The target was a bacterial DUF433 domain-containing protein.

Target sequence: MTNPLLARITSDPAIFGGKPIIRGQRFAVEHLLGYLSAGMSEAELLEQFPFLEPDDVKAALLYAGKLSGMTRMSGAAVGAASEEAEAPAR

Starting nanobody, numbered sequentially along its chain: QLQLVESGGGLVQAGGSMRLSCAASGSISILLMGWHRQAPGKQRELVAAIASDITIYDDSVKGRFTISRDNTKNTVYLQMNSLKVEDTAVYYCARIRLSGGRLTSYWGQGTQVTVSS

Folding the sequences together gives this model.
């Protein structure tokens, strides 16, 4: 079943060259994930960016997680990700 | 380079519980981490992910699985309860990075989970 949260992830060629963005806003998924990676909590993120909704944050995480597991993609919004698997060699 | 080693898999009866561990060779405290699984003949699919204080789950496991991490041990966990035969798969731990519109993923070797009826 496709998660309806993913509808919150959109793209527009005029905004950041078509990178995945949040509900058509000039705010990319990678910007949101960058703030989380800098240690910002969900509560701090929502306070800092009042247009964001809790489901936007979950949608961004879901998008990045699902994209990383896919080897084939349809649709222009899902980037050309490279997957690198690294296992200990013996 | 960050290395990830999954462990904790094995054989379990349907309805049972199991906890998977993913030991990282370096700090994971600010990383986007996830668990994926791949059943025979199927595409690898997301199970759960964690970043900061936020967790998300695939609908098929929501309410049954819990992702967590212990930053002092550089370890990510997946607690799996109420296991079903369809949960049978190789489970992979991953570090997920989206930068410049490009997604990169660093994967472990995987741990087999087999759920018998």
């Amino acid at each position: 079943m496709t998660n309806p949260l993913l509808a919150r992830i959109t793209s527009d060629p005029a905004i950041f060259g078509g990178k995945p963005i949040i509900r058509g806003q000039r705010f990319a998924v990678e910007h949101l994930l960058g703030y989380l990676s800098a240690g910002m909590s969900e509560a701090e993120l929502l306070e800092q960016f009042p247009f964001l909704e809790p489901d936007d944050v979950k949608a961004a995480l879901l998008y990045a997680g699902k994209l990383s597991g896919m080897t084939r993609m349809s649709g222009a919004a899902v980037g050309a990700a490279s997957e690198e698997a690294e296992a200990p060699a013996r | 380079q960050l290395q990830l080693v999954e462990s904790g898999g094995g054989l379990v009866q349907a309805g049972g519980s199991m906890r998977l561990s993913c030991a990282a060779s370096g700090s994971i405290s600010i990383l986007l981490m996830g668990w994926h699984r791949q059943a025979p003949g199927k595409q690898r699919e997301l199970v759960a992910a964690i970043a900061s204080d936020i967790t998300i789950y695939d609908d098929s496991v929501k309410g049954r699985f819990t992702i967590s991490r212990d930053n002092t041990k550089n370890t990510v966990y997946l607690q799996m309860n109420s296991l079903k035969v369809e949960d049978t798969a190789v489970y992979y731990c991953a570090r997920i990075r989206l930068s410049g519109g490009r997604l990169t993923s660093y994967w472990g070797q995987g741990t087999q989970v087999t759920v018998s009826s």

All structures were predicted, and every binding outcome was inferred from them rather than measured.

## Candidate 1: position 55

The first candidate changed T to D at position 55, in the binder's CDR2, where the threonine had only grazed target K58 and L61. As a result, predicted affinity toward the target was neither gained nor lost, and the starting design was retained. The pose shifted, and the backbone of D55 hydrogen-bonded to target K58, apparently to little net effect.

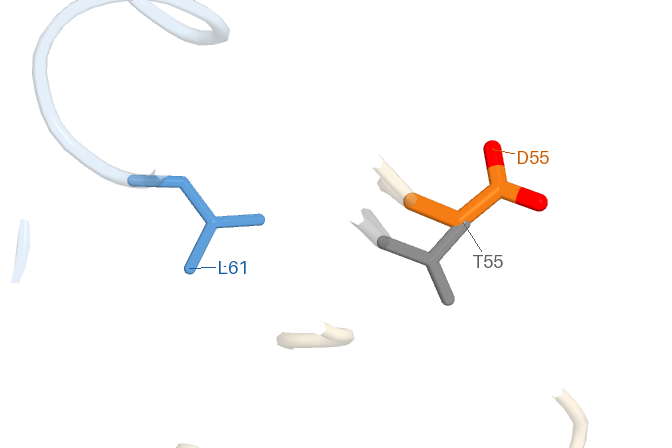
T to D at binder position 55, with the old side chain gray, the new one orange and target L61 blue. Only one of the repeated predictions is pictured each time, with dashes for its possible hydrogen bonds; the text follows the consensus of the predictions, so the two can differ.

## Candidate 2: positions 58 and 96

Two mutations came together, D to S at position 58 in CDR2 and I to A at position 96 in CDR3. Binder D58 had formed a salt bridge with target K66, and I96 had rested against target A64 and S68. Predicted affinity decreased sharply, and both were dropped. No reliable pose emerged. Losing the charge pair, the nonpolar packing or both could have been responsible.

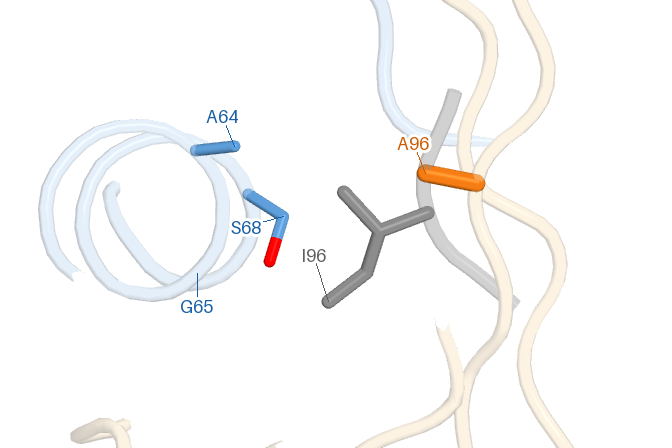
I to A at position 96, overlaid on the earlier pose, with target A64, G65 and S68.

## Candidate 3: position 53

Next came D to N at position 53 in CDR2. The aspartate had touched target S41 and hydrogen-bonded to the backbone of E42, close to that residue's negative charge. For predicted binding, the mutation was detrimental, and it was not kept. In a shifted pose, N53 only brushed target E42, and binder S52 lost its contacts with target L36 and M40. A carboxylate accepts hydrogen bonds more strongly than an amide, which may have outweighed the charge repulsion.

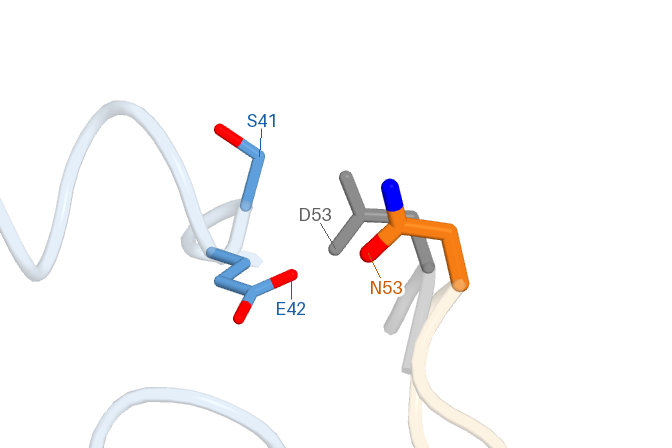
D to N at position 53, with target S41 and E42.

## Candidate 4: position 32

In CDR1, L to D at position 32 replaced a leucine that lay against target L61. The model indicated severely impaired binding, so the leucine stayed. The binder could not be placed with confidence, probably because burying a charge against a nonpolar helix surface strips away its water without supplying a partner.

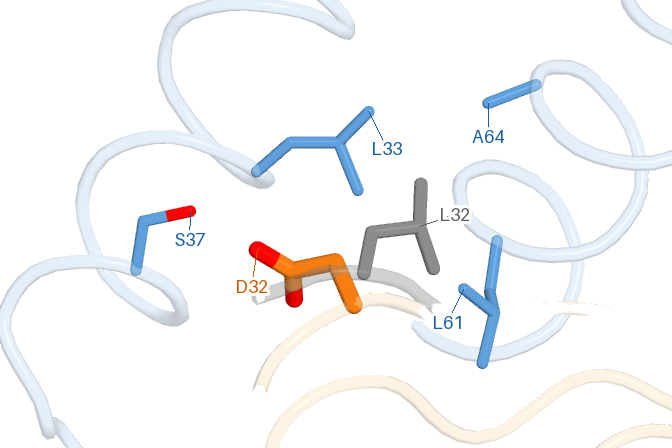
L to D at position 32, overlaid on the earlier pose, with target L33, S37, L61 and A64.

## Candidate 5: position 54

The mutation I to V at position 54 shortened a CDR2 side chain that had contacted target L36, E42, V57 and L61. Predicted affinity toward the target was gained, and this became the best design so far. V54 kept all those contacts except L36, which binder A51 picked up as the pose shifted. Binder D53 also no longer sat near the charge of target E42. Removing one carbon seemed to let the loop settle more comfortably.

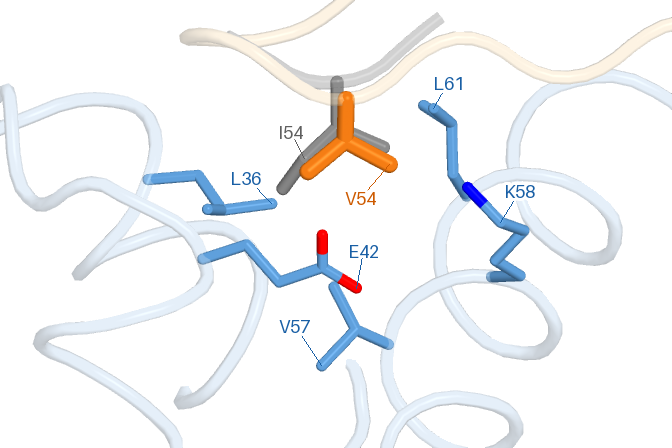
I to V at position 54, with target L36, E42, V57, K58 and L61.

## Candidate 6: position 102

With V54 carried forward, R to Y at position 102 altered a CDR3 residue that had no consistent target contact. Modelled affinity held, and the arginine was retained. Y102 merely skimmed target A87, suggesting that this side chain lay outside the working interface.

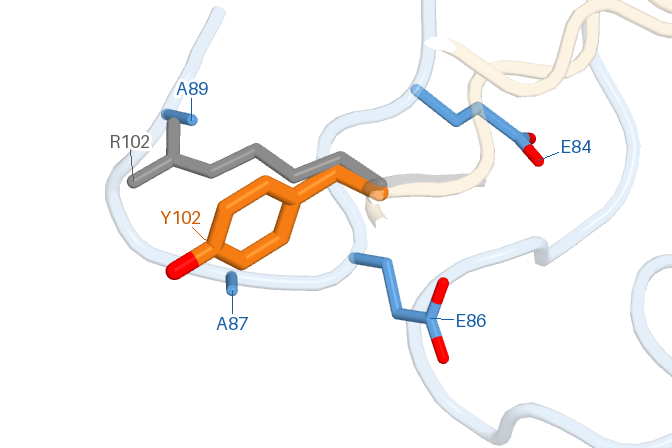
R to Y at position 102, with target E84, E86, A87 and A89.

## Candidate 7: position 52

This candidate changed S to T at position 52 in CDR2. The serine had touched target L36 and hydrogen-bonded to the backbone of M40. The mutation was detrimental to predicted binding and was discarded. T52 kept both interactions and added target G39. Elsewhere, binder L32 and L103 gained packing, but framework H36 lost its hydrogen bond to target S68. The contacts gave no clear explanation, although branching next to the backbone may have strained the loop.

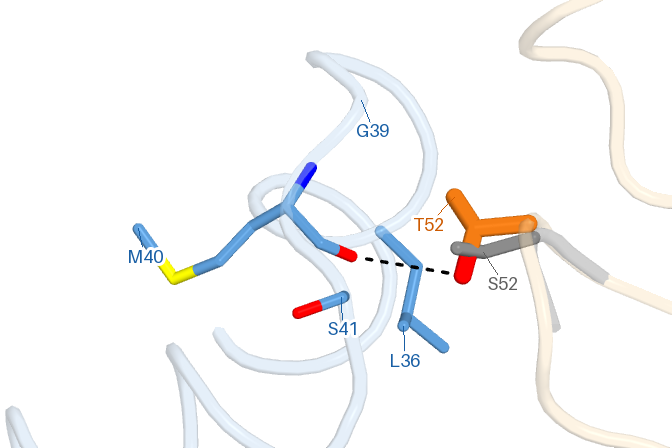
S to T at position 52, with target L36, G39, M40 and S41.

## Candidate 8: positions 53 and 98

Here D to E at position 53 accompanied L to I at position 98. Binder D53 had engaged target S41 and E42, while L98 in CDR3 had covered target V29, E30 and L33. The model reported impaired binding, and neither mutation was kept. E53 made no stable contact, and I98 lost target V29. Binder A51 left target L36 and binder S52 lost its hydrogen bond, though L103 reached target A64. Both mutations preserved chemistry while altering shape, and either could have spoiled the fit.

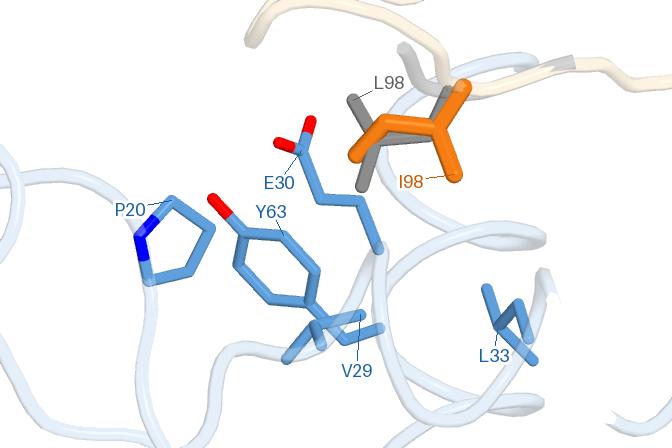
L to I at position 98, with target P20, V29, E30, L33 and Y63.

## Candidate 9: position 53

The mutation D to H at position 53 replaced the aspartate that met target S41 and the backbone of E42. Much of the predicted affinity was lost, and D53 remained. There was no trustworthy pose to inspect. Taken with the asparagine and glutamate variants, the result suggested that this target loop suited a short, negatively charged hydrogen-bond acceptor.

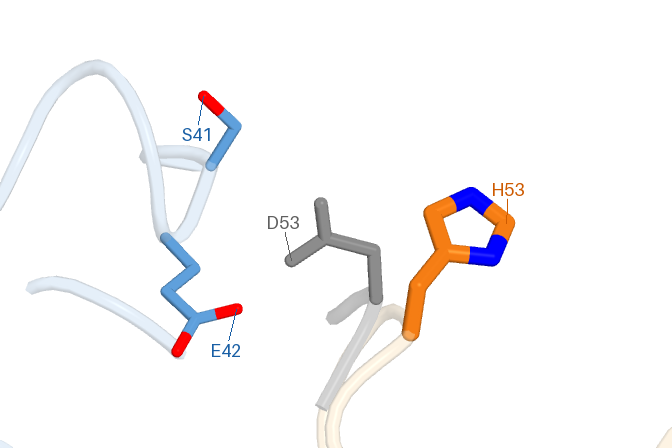
D to H at position 53, with target S41 and E42.

## Candidate 10: positions 54 and 102

This candidate combined V to I at position 54 with R to T at position 102. The valine had contacted target E42, V57 and L61, while the arginine had no regular partner. Computed affinity decreased, and the pair was set aside. I54 regained target L36, but binder D53 again approached the like charge of target E42. T102 made no lasting contact. Isoleucine was the likelier cause, since candidate 5 had isolated the opposite exchange.

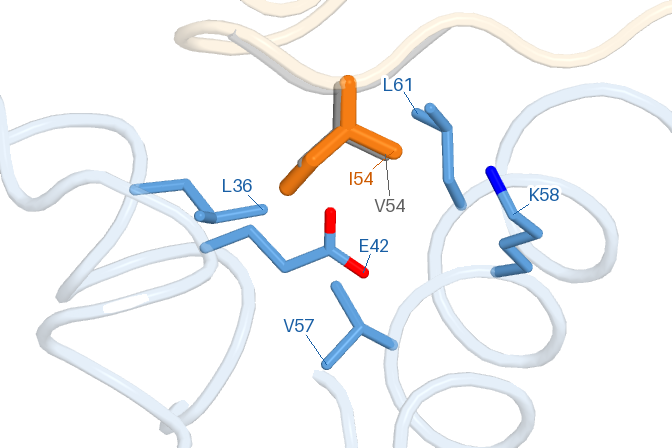
V to I at position 54, with target L36, E42, V57, K58 and L61.

## Candidate 11: position 52

Next, S to R at position 52 replaced the serine that touched target L36 and bonded to the M40 backbone. For predicted binding, the mutation was neutral, and it was not adopted. R52 lay along target L36, G39, M40 and S41 and hydrogen-bonded to the G39 backbone. Size alone was apparently no obstacle, perhaps because arginine is flexible, unbranched near its backbone and able to supply a substitute hydrogen bond.

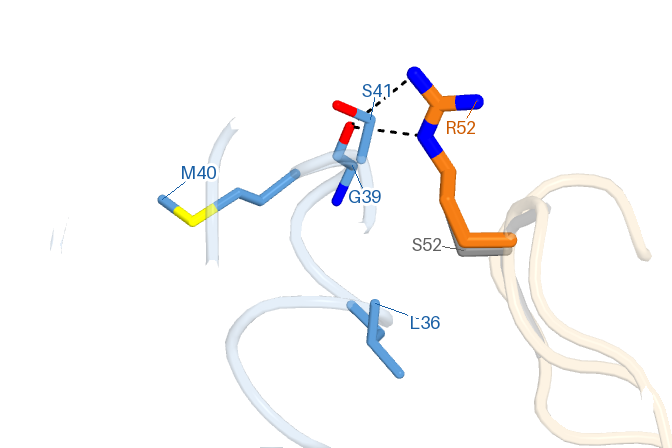
S to R at position 52, with target L36, G39, M40 and S41.

## Candidate 12: positions 32 and 105

The mutations were L to Y at position 32 in CDR1 and S to A at position 105 in CDR3. The leucine had leaned on target L61, and the serine had lightly touched target S68, T71, A81 and S82. The model indicated improved binding, and both mutations entered the best design so far.

In a shifted pose, Y32 spanned target L33, L61 and A64 and hydrogen-bonded to the backbones of L61 and G65, while binder I96 gave up target A64. A105 remained peripheral. Tyrosine offers a ring for nonpolar surfaces and a hydroxyl for backbone groups, a plausible advantage here, although neither mutation was tested alone.

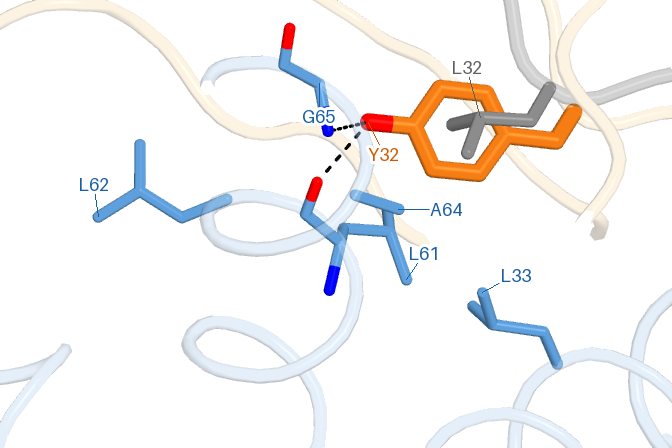
L to Y at position 32, with target L33, L61, L62, A64 and G65.

## Candidate 13: position 30

In CDR1, I to V at position 30 trimmed a side chain that had rested on target S37. The result was a gain in predicted affinity, and V30 joined Y32, V54 and A105 in the best design so far. The valine kept target S37 and added G39, possibly because a smaller group could sit closer to the end of that helix.

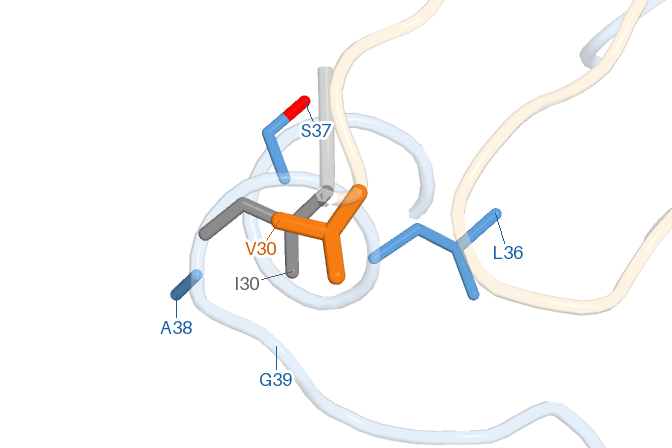
I to V at position 30, with target L36, S37, A38 and G39.

## Candidate 14: position 96

The mutation I to Y at position 96 enlarged a CDR3 residue that now contacted target S68. Predicted affinity decreased greatly, so the isoleucine stayed. Y96 still met S68, but the pose moved. Binder H36 and G100 lost their hydrogen bonds to target G65 and E30, respectively, and binder L98 left target V29. The ring probably demanded room at the expense of surrounding contacts.

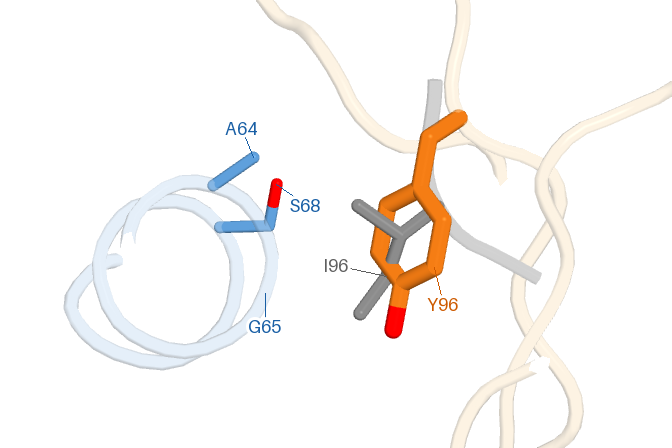
I to Y at position 96, with target A64, G65 and S68.

## Candidate 15: position 54

This candidate changed V to Y at position 54, where valine had nestled among target E42, V57 and L61. The mutation was strongly detrimental to modelled binding and was rejected. Y54 kept those partners, added target K58 and hydrogen-bonded to E42. However, the pose shifted, binder A51 and S52 both lost target L36, and S52 lost its bond to target M40. With valine ahead of isoleucine and far ahead of tyrosine, bulk here appeared to unseat CDR2.

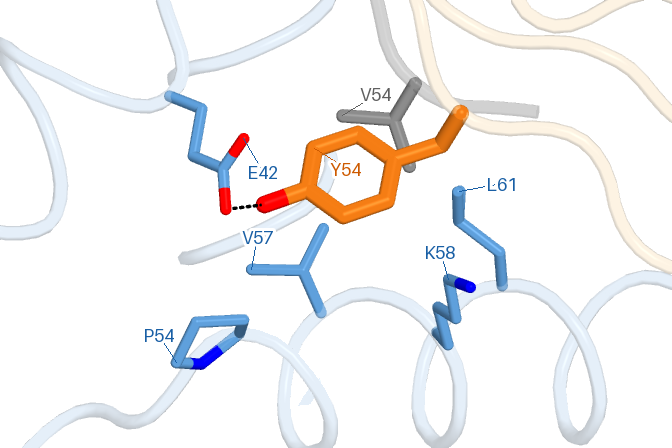
V to Y at position 54, with target E42, P54, V57, K58 and L61.

## Candidate 16: position 52

The mutation S to I at position 52 put a nonpolar group where serine had met target L36 and bonded to the M40 backbone. The model output was impaired binding, and the serine was retained. I52 touched target L36, G39 and S41 but made no hydrogen bond. As the pose shifted, binder V30, Y32 and A51 lost some packing and D53 neared the charge of target E42, though I96 recovered target A64. Isoleucine and threonine both branch at the beta carbon, a likely shared drawback.

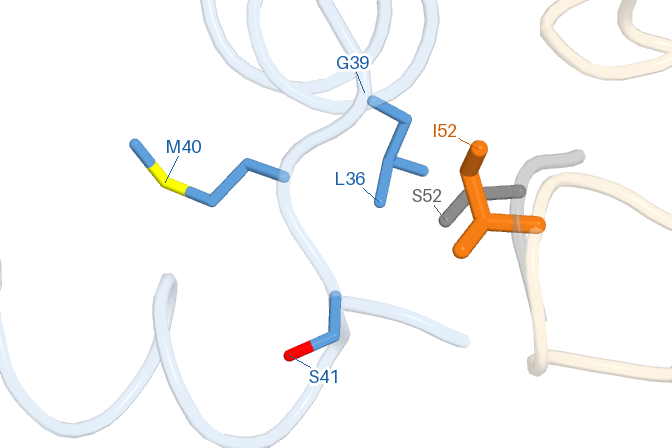
S to I at position 52, with target L36, G39, M40 and S41.

## Candidate 17: positions 105 and 106

In CDR3, A to S at position 105 was paired with Y to L at position 106. The alanine had grazed target S68, and the tyrosine had no persistent contact. Predicted affinity was neither gained nor lost, and the pair was not carried forward. S105 hydrogen-bonded to target S68, while L106 found no steady partner. The new bond may simply have replaced one to water. The result also hinted that Y32 had mattered more than A105 in candidate 12.

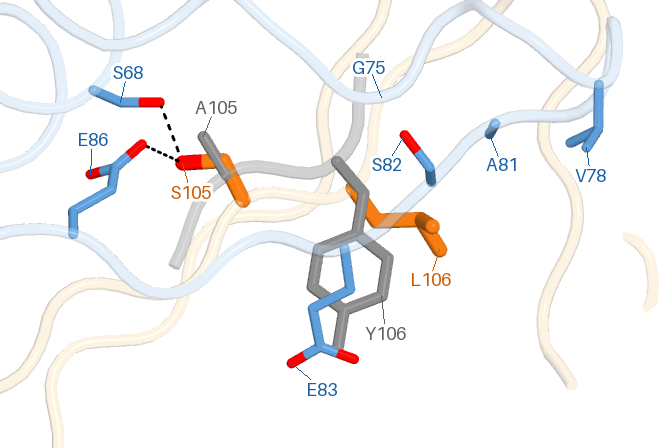
A to S at position 105 and Y to L at position 106, with target residues including S68, A81 and S82.

## Candidate 18: position 103

The mutation L to S at position 103 replaced a CDR3 leucine that lay against target L67 and S68 and shared a backbone-to-backbone hydrogen bond with target V78. Expected affinity decreased, and the mutation was dropped. S103 still touched target L67 and bonded to the A64 backbone, but the V78 bond disappeared and the pose changed. Binder L98 and Y106 gained packing, V30 and A51 lost some, and Y32 lost its bond to target G65. Leucine's nonpolar bulk had probably helped hold the binder's orientation.

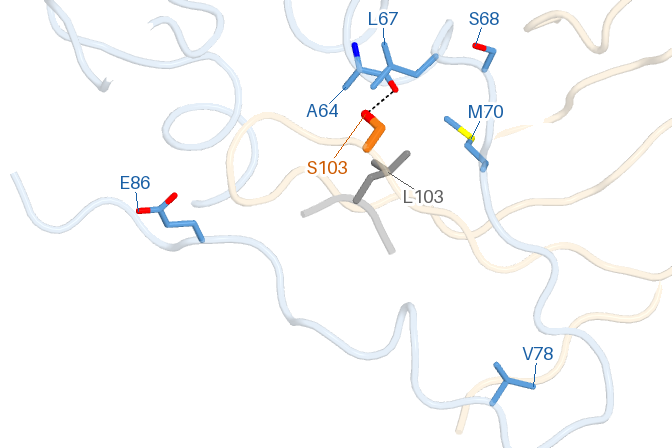
L to S at position 103, with target residues including A64, L67, S68 and V78.

## The best design overall

Candidate 13 was the best design, with a confidently modelled interface and far better predicted binding than the start. It carried I to V at position 30, L to Y at position 32, I to V at position 54 and S to A at position 105.

Final sequence: QLQLVESGGGLVQAGGSMRLSCAASGSISVLYMGWHRQAPGKQRELVAAIASDVTIYDDSVKGRFTISRDNTKNTVYLQMNSLKVEDTAVYYCARIRLSGGRLTAYWGQGTQVTVSS

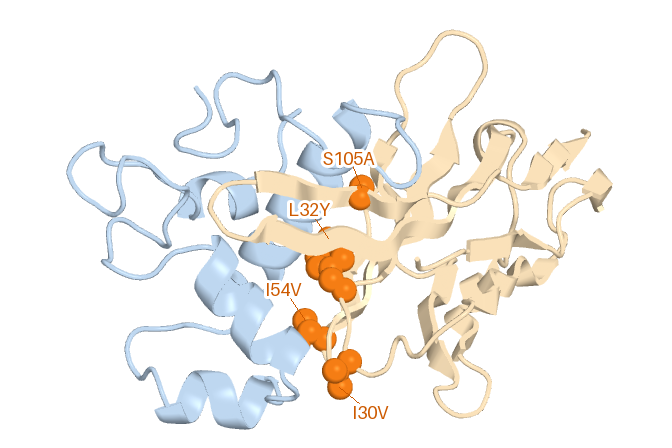
The final complex, with the target pale blue, the binder pale orange and side chains differing from the start as orange spheres.

## What the target wanted

The predictions favored a binder that covered the target's nonpolar helix surfaces around L33, L36 and L61 while hydrogen-bonding to nearby backbone. Binder Y32 did both. Compact valines suited binder positions 30 and 54, while S52 and D53 supplied short polar groups for the target loop from M40 to E42. In CDR3, the favored design used aliphatic side chains at 96, 98 and 103. It also retained the salt bridge from binder D58 to target K66, the hydrogen bond from H36 to target G65, and backbone bonds from G100 and G101 to target E30, though none of these was tested alone.

The predictions disfavored aspartate at binder position 32, beta branching at 52, replacing the aspartate at 53, tyrosine at 54 or 96, and serine at 103. Positions 55, 102, 105 and 106 appeared more tolerant. Above all, they favored side chains that fitted without disturbing their neighbors, since added contacts at one position often came with losses elsewhere.